# Designing a minibinder for the AbiEi antitoxin

Our target was the transcriptional regulator AbiEi, the antitoxin of a type IV toxin–antitoxin system.

Target sequence: MTQPITTRVQSKISSLSNGVVFASNSFRFLDANQNSVEKELSKLNADGVIKRFRKGIYYKPQKSSLFGDVLPNPSAIAQAIAKLNDAHIVPDGSMALNMLGLSDQVPMKYIYLNDKLHKSEFVGNTEIVFKRINAKKLTTSNKRVGLVLSAIDYLGKDAFDDKDLVKDFASKLKVSDVKDLDMASRYYPLWVKTRVSEIINEIH

Starting binder: SPISLQTVIDMFSTVEEMRESFNKNMRLHKKEAAELKASGDLKGYRAKVQLIKDAQEEYIPLAAAFAAFLAQ

A model of the two together, with the target as the first chain:
């Protein structure tokens, strides 16, 4: 049974939780004309079923008992923008450290290393920055491994004069991450691979 | 899920702005509760009263966290 494109788009969207952010190209699995998908999304936005962040980026409305309508999560917006552009992304710098629990500093902006985009966007007061890097540094889908490598690269060689840092990174990883970390580090500079080897030896 | 500190950071520039938004929304809830009670919908009234209580309990630590964020 082949349902109309409008029914299939509506069904997928009705299955999403409130606050979920998605890209219009998330409907590629339907093998549908993208123009038809965009027209249906525009209609659903006009009907208030979804809200439009910008062209190709939508979200399910979420109301808070505290404040009424709320803005979508900047990280979810960044993931949807990456999806729309078929980009691989990983958080950069202090964001990666905070997400690993190695820094208490709340990021002022969301910086994403990626292989496609060099631009920024705002979600309310919060800036999302896409910083383009070499795709060889973006080879893993293991999110913990991606964060660790991003954080190591951000901290730089001299930070690892503190050997407790190796143990701190190891404490954020599991034995099941070892293969992914080893493989993903292979195109990194020697000093990074050395730190990765030391980190792997401290994973219990 | 409960509202995150990040959502508050995105939406508001000051603690006063956040408080004004919260107070406005609480007045709306209280008005709706009164209408439910007056119409005889006591189940709906009690549900709305509980929602108000839960929102007040959630607001307090969130406001403290936002104030701390702005002060850093």
């Amino acid at each position: 049974m082949t349902q109309p494109i409008t029914t299939r788009v509506q069904s997928k969207i009705s299955s999403l939780s409130n606050g979920v952010v998605f890209a219009s190209n998330s409907f590629r699995f339907l093998d549908a004309n993208q123009n038809s998908v965009e027209k249906e999304l525009s209609k659903l936005n006009a009907d208030g079923v979804i809200k439009r962040f910008r062209k190709g980026i939508y979200y399910k409305p979420q109301k808070s008992s505290l404040f009424g309508d709320v803005l979508p999560n900047p990280s979810a917006i960044a993931q949807a923008i990456a999806k729309l552009n078929d980009a691989h992304i990983v958080p950069d710098g202090s964001m990666a450290l905070n997400m690993l629990g190695l820094s208490d500093q709340v990021p002022m902006k969301y910086i994403y290393l990626n292989d496609k985009l060099h631009k920024s966007e705002f979600v309310g007061n919060t800036e999302i920055v896409f910083k383009r890097i070499n795709a060889k540094k973006l080879t893993t889908s293991n999110k913990r491994v991606g964060l660790v490598l991003s954080a190591i690269d951000y901290l730089g060689k001299d930070a690892f004069d503190d050997k407790d840092l190796v143990k701190d990174f190891a404490s954020k990883l599991k034995v099941s991450d070892v293969k992914d970390l080893d493989m993903a580090s292979r195109y990194y500079p020697l000093w990074v691979k050395t730190r990765v080897s030391e980190i792997i030896n401290e994973i219990h | 899920s409960p509202i995150s500190l990040q959502t508050v950071i995105d939406m508001f520039s000051t603690v006063e702005e956040m408080r004004e938004s919260f107070n406005k929304n609480m007045r709306l809830h209280k008005k709706e509760a009164a209408e439910l009670k007056a119409s005889g919908d006591l189940k709906g009234y009690r549900a709305k009263v509980q929602l108000i209580k839960d929102a007040q309990e959630e607001y307090i630590p969130l406001a403290a966290a936002f104030a701390a964020f702005l002060a850093q």

None of these binders was made or tested, so every structure and binding effect here is a prediction.

## Phe12Leu

Let's begin in a binder loop, where Phe12 rested against the target's Phe67 and formed a backbone hydrogen bond with Asn125. With Phe12Leu, the binder was expected to bind far less tightly, so we kept phenylalanine. No reliable pose emerged, but leucine may have been a poor substitute for a ring beside Phe67.

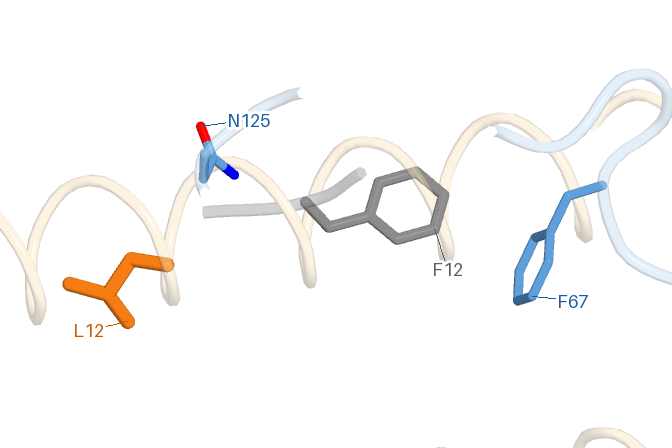
Phe12Leu overlaid on the earlier pose near Phe67 and Asn125, with the old side chain gray, the new one orange and target residues blue. Only one of the repeated predictions is pictured each time, with dashes for its possible hydrogen bonds; the description keeps to bonds found in a majority of the models.

## Phe22Gln

In the binder's second helix, Phe22 lay against the target's Leu66 and Phe67. With Phe22Gln in place, the modelled binder appeared to fall far short of the running best, and Phe22 stayed. Its placement was uncertain; a polar amide probably suited these greasy neighbors badly.

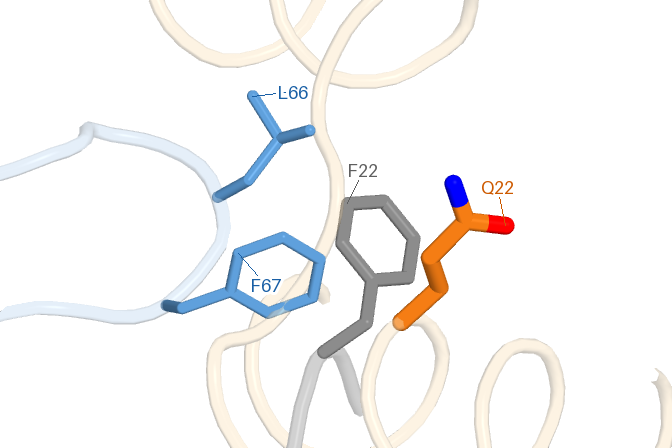
Phe22Gln overlaid on the earlier pose beside target Leu66 and Phe67.

## Ile3Val

Ile3, in the binder's opening loop, also touched the target's Phe67. The Ile3Val variant's predicted binding outperformed the running best, and we carried it forward. Valine reached both Leu66 and Phe67, perhaps because a shorter side chain settled closer to the target's loop.

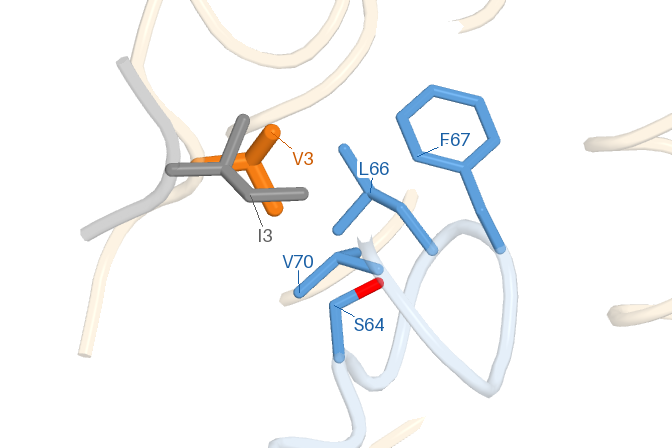
Ile3Val with target Ser64, Leu66, Phe67 and Val70.

## Val3Met

Next, that valine against the target's Leu66 and Phe67 became methionine. Carrying Val3Met, the binder formed a weaker computed interaction than the running best, so valine remained. Methionine kept Phe67 but lost Leu66, suggesting that a compact shape mattered here.

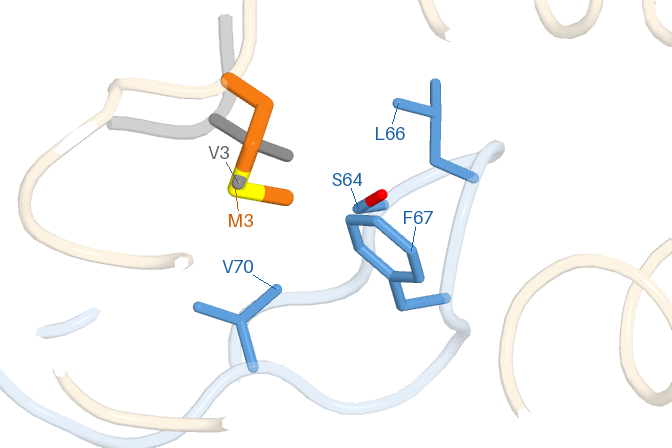
Val3Met with target Ser64, Leu66, Phe67 and Val70.

## Phe69Tyr

Over in the binder's third helix, Phe69 touched the target's Met108. With Phe69Tyr, the binder was expected to bind more tightly, giving a new running best. Tyrosine contacted both Val106 and Met108. Its hydroxyl showed no hydrogen bond to the target, so better packing was the likelier reason.

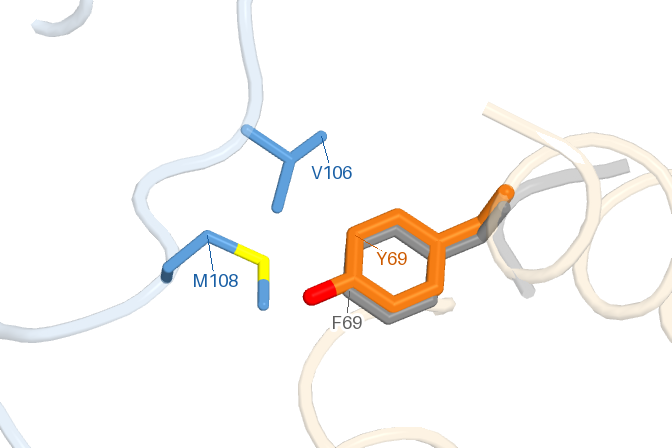
Phe69Tyr with target Val106 and Met108.

## Asp10Val

Asp10, in the binder's first helix, touched the target's Pro74 and hydrogen-bonded to Thr126 and, through its backbone, Asn125. With Asp10Val in place, the modelled binder appeared to outbind the running best, and we kept the replacement.

Valine gave up the Thr126 bond, held on to Pro74 and Asn125, and added Leu71 and Val123. Nearby, the binder's Ser13 gained a bond to Asn125 while Ile9 lost one. This nonpolar patch probably welcomed hydrocarbon more than a charge.

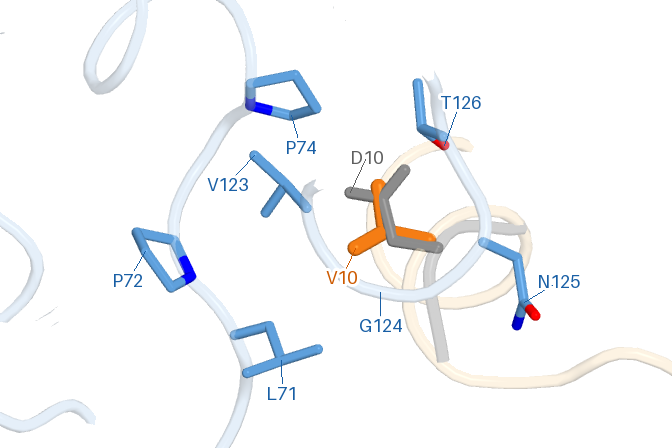
Asp10Val with target Leu71, Pro74, Val123, Asn125 and Thr126.

## Leu62Tyr

The binder's Leu62, in the third helix, leaned on the target's Phe67. The Leu62Tyr variant's predicted binding roughly paralleled the running best, and leucine stayed. Tyrosine touched Leu66 instead, while the binder's Pro2 picked up the target's Gln62 and Ser64, and Met11 bonded to Asn125. Gains and losses may have cancelled.

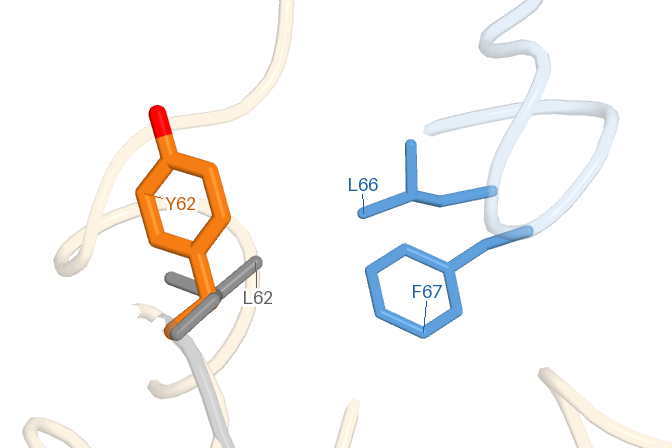
Leu62Tyr with target Leu66 and Phe67.

## Tyr59His

One turn away, the binder's Tyr59 also met the target's Phe67. Carrying Tyr59His, the binder formed a computed interaction that about matched the running best, so we retained tyrosine. Histidine preserved the contact, suggesting that a smaller ring could do the job.

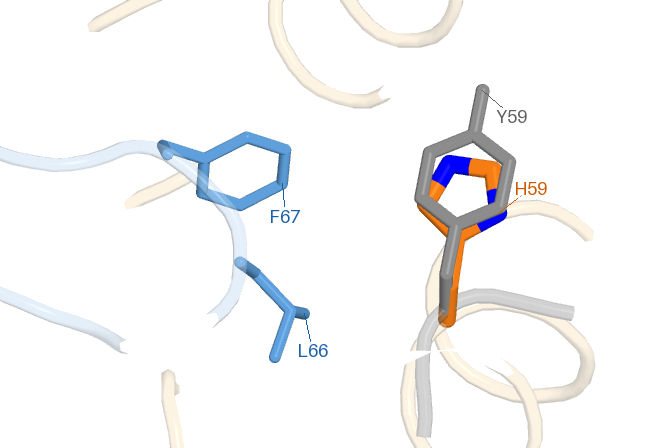
Tyr59His with target Leu66 and Phe67.

## Met11Phe

Back in the binder's first helix, Met11 lay against the target's Val70 and Leu71. With Met11Phe, the binder was expected to bind much less tightly, and we set the variant aside. Phenylalanine kept both partners and added Asp69, so the contacts did not explain the drop. Perhaps this spot needed methionine's flexibility.

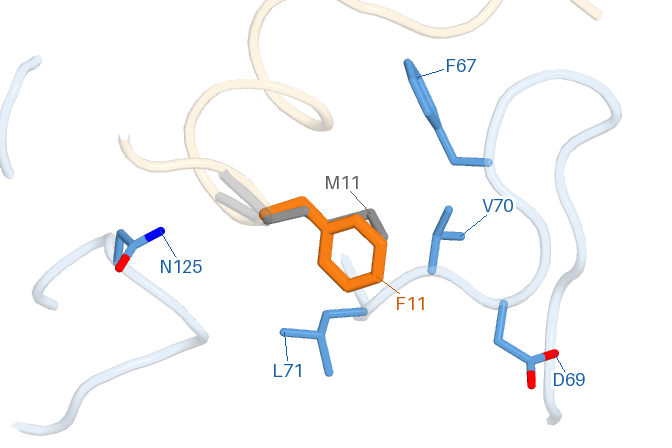
Met11Phe with target Asp69, Val70 and Leu71.

## Thr7Tyr

In the same helix, Thr7 touched the target's Val70. With Thr7Tyr in place, the modelled binder appeared to underperform the running best, so threonine stayed.

Tyrosine kept Val70 and hydrogen-bonded to the backbone of Leu71. But the binder's Val10, despite a new bond to Thr126, lost Leu71, Val123 and one of its bonds to Asn125. The bulky ring may have nudged the helix out of its seat.

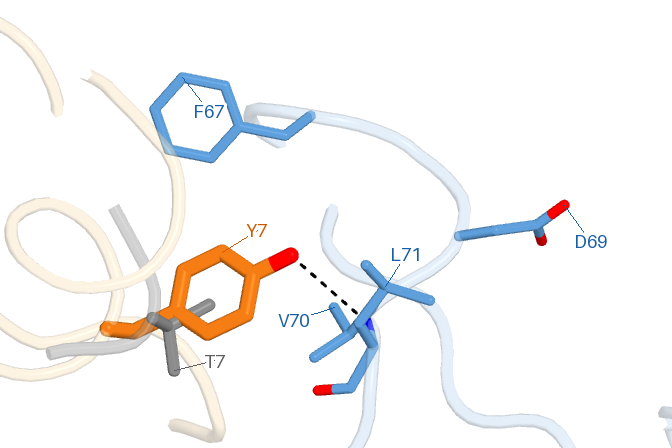
Thr7Tyr with target Phe67, Asp69, Val70 and Leu71.

## Val3Thr, Gln6Thr, Ile9Met and Ser13Gly

These replacements came together, in and around the binder's first helix. Val3 touched the target's Leu66 and Phe67, Gln6 hydrogen-bonded to Asn73 and Tyr110, Ile9 grazed Val106, Asn125 and Thr126, and Ser13 bonded to Asn125. This variant's predicted binding outperformed the running best, and all four went forward.

Thr3 hydrogen-bonded to Ser64 while keeping Phe67. Met9 pressed against Val106 and made a backbone bond to Thr126, whereas Thr6 and Gly13 only brushed the target. Elsewhere, the binder's Met11 traded Leu71 for a backbone bond to Asn125, Ala55 reached Leu66, and Gln72 bonded to Val106's backbone. The new contacts probably outweighed the lost ones, but we could not credit any single replacement.

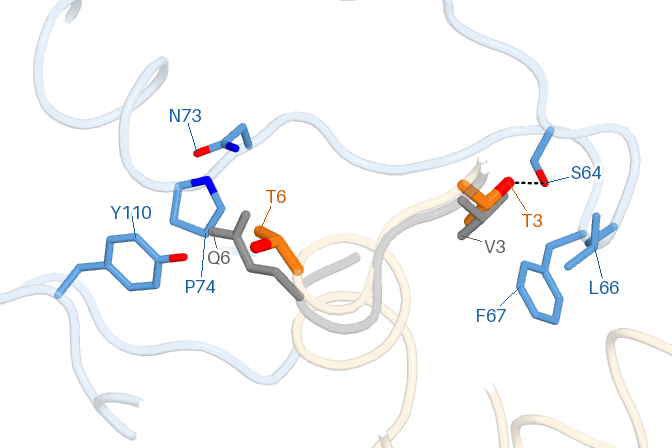
Val3Thr and Gln6Thr with target Ser64, Phe67, Asn73 and Tyr110.

## Thr3Ile

The binder's Thr3, bonded to the target's Ser64 and touching Phe67, then returned to isoleucine. Carrying Thr3Ile, the binder formed a weaker computed interaction than the running best, and we kept threonine. Isoleucine merely rested on Ser64, losing both the bond and Phe67. Like the earlier variants here, this suggested a preference for small, branched side chains, with a hydroxyl possibly helping.

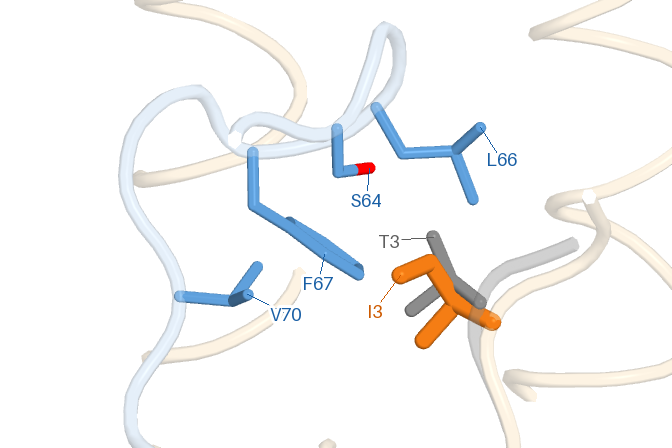
Thr3Ile with target Ser64, Leu66, Phe67 and Val70.

## Ser21Met

Ser21, in the binder's second helix, only skimmed the target's Leu66 and Phe67. With Ser21Met, the binder was expected to bind about as tightly, so serine remained. Methionine did reach Phe67, but that ring was perhaps already well covered.

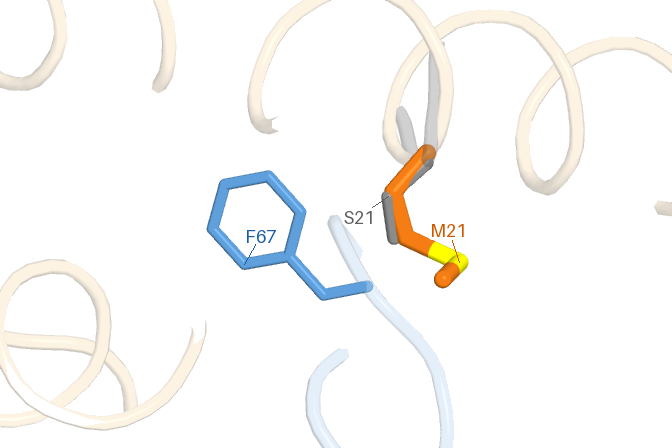
Ser21Met with target Phe67.

## Met18Arg

Nearby, the binder's Met18 sat against the target's Phe67. With Met18Arg in place, the modelled binder appeared to lag far behind the running best, and methionine stayed. There was no trustworthy pose to inspect, but burying a charge in this hydrophobic cluster was probably costly.

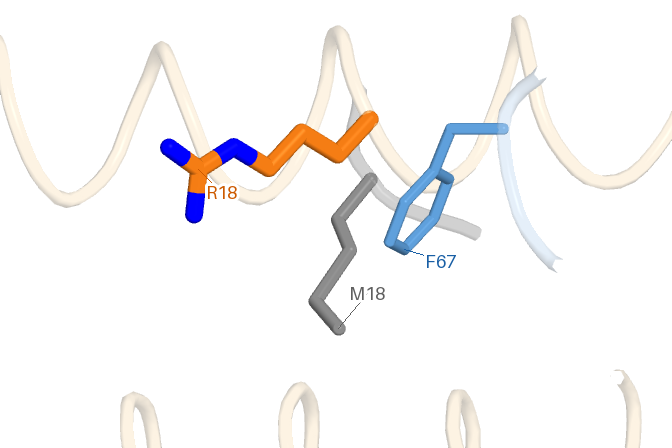
Met18Arg overlaid on the earlier pose beside target Phe67.

## Gln72Arg

At the binder's tip, Gln72 touched the target's Val106 and hydrogen-bonded to its backbone. The Gln72Arg variant's predicted binding roughly paralleled the running best, and we did not adopt it. Arginine lost the packing, and the binder's Met9 lost its Thr126 bond. The bond to Val106 survived, and may have been what mattered.

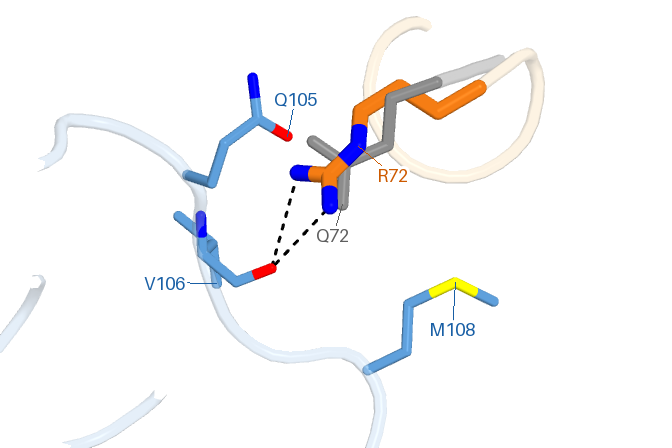
Gln72Arg with target Gln105, Val106 and Met108.

## Met9His, Val10Gln, Asn25Arg and Tyr69Phe

These replacements spanned all three binder helices. Met9 touched the target's Val106 and bonded to Thr126, while Val10 sat among Leu71, Pro74 and Val123. Asn25 hydrogen-bonded to the backbones of Ser65 and Leu66, and Tyr69 covered Val106 and Met108. Carrying all four, the binder formed a far weaker computed interaction than the running best, and none was kept.

His9 lost the Thr126 bond, and Gln10 exchanged Val123 for a bond to Pro72's backbone. Arg25 lost asparagine's bonds and brought its positive charge near the target's Lys63, while Phe69 kept tyrosine's partners. Repulsion and lost bonds were plausible causes, though we could not separate the replacements' effects.

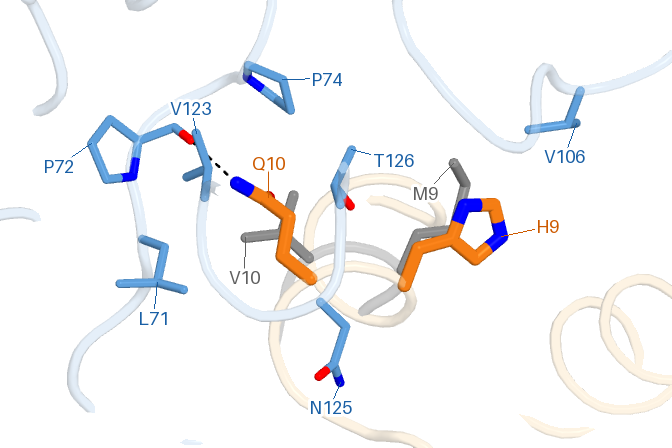
Val10Gln and Met9His with target Leu71, Pro72, Pro74, Val106, Val123 and Thr126.

## What this target wants from a binder

The best design combined Ile3Thr, Gln6Thr, Ile9Met, Asp10Val, Ser13Gly and Phe69Tyr. It was predicted to bind far better than the starting binder, with a confidently modelled interface.

Final binder: SPTSLTTVMVMFGTVEEMRESFNKNMRLHKKEAAELKASGDLKGYRAKVQLIKDAQEEYIPLAAAFAAYLAQ

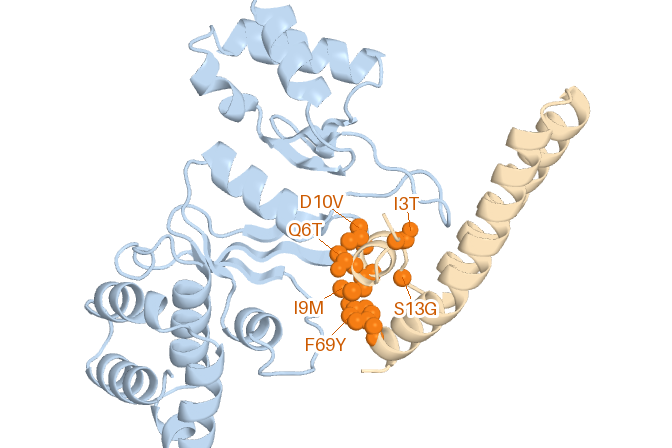
The final complex, with the target pale blue, the binder pale orange and side chains that differ from the start as orange spheres.

So what did the predictions favor? Above all, a hydrophobic cradle for the target's Leu66 and Phe67, built around the binder's Phe12, Met18 and Phe22, with more latitude at positions 21, 59 and 62. They favored a small, branched residue at binder position 3, threonine over tyrosine at 7, nonpolar valine at 10 facing the target's Leu71, Pro74 and Val123, and tyrosine at 69 over its Val106 and Met108. The favored design also hydrogen-bonded through Asn25 to the target loop's backbone, and through its own backbone to the target's Asn125 and Thr126.

The predictions argued against putting polar or charged side chains at binder positions 18 and 22, shrinking Phe12, placing bulky rings at 7 or 11 and, more tentatively, bringing positive charge near the target's Lys63.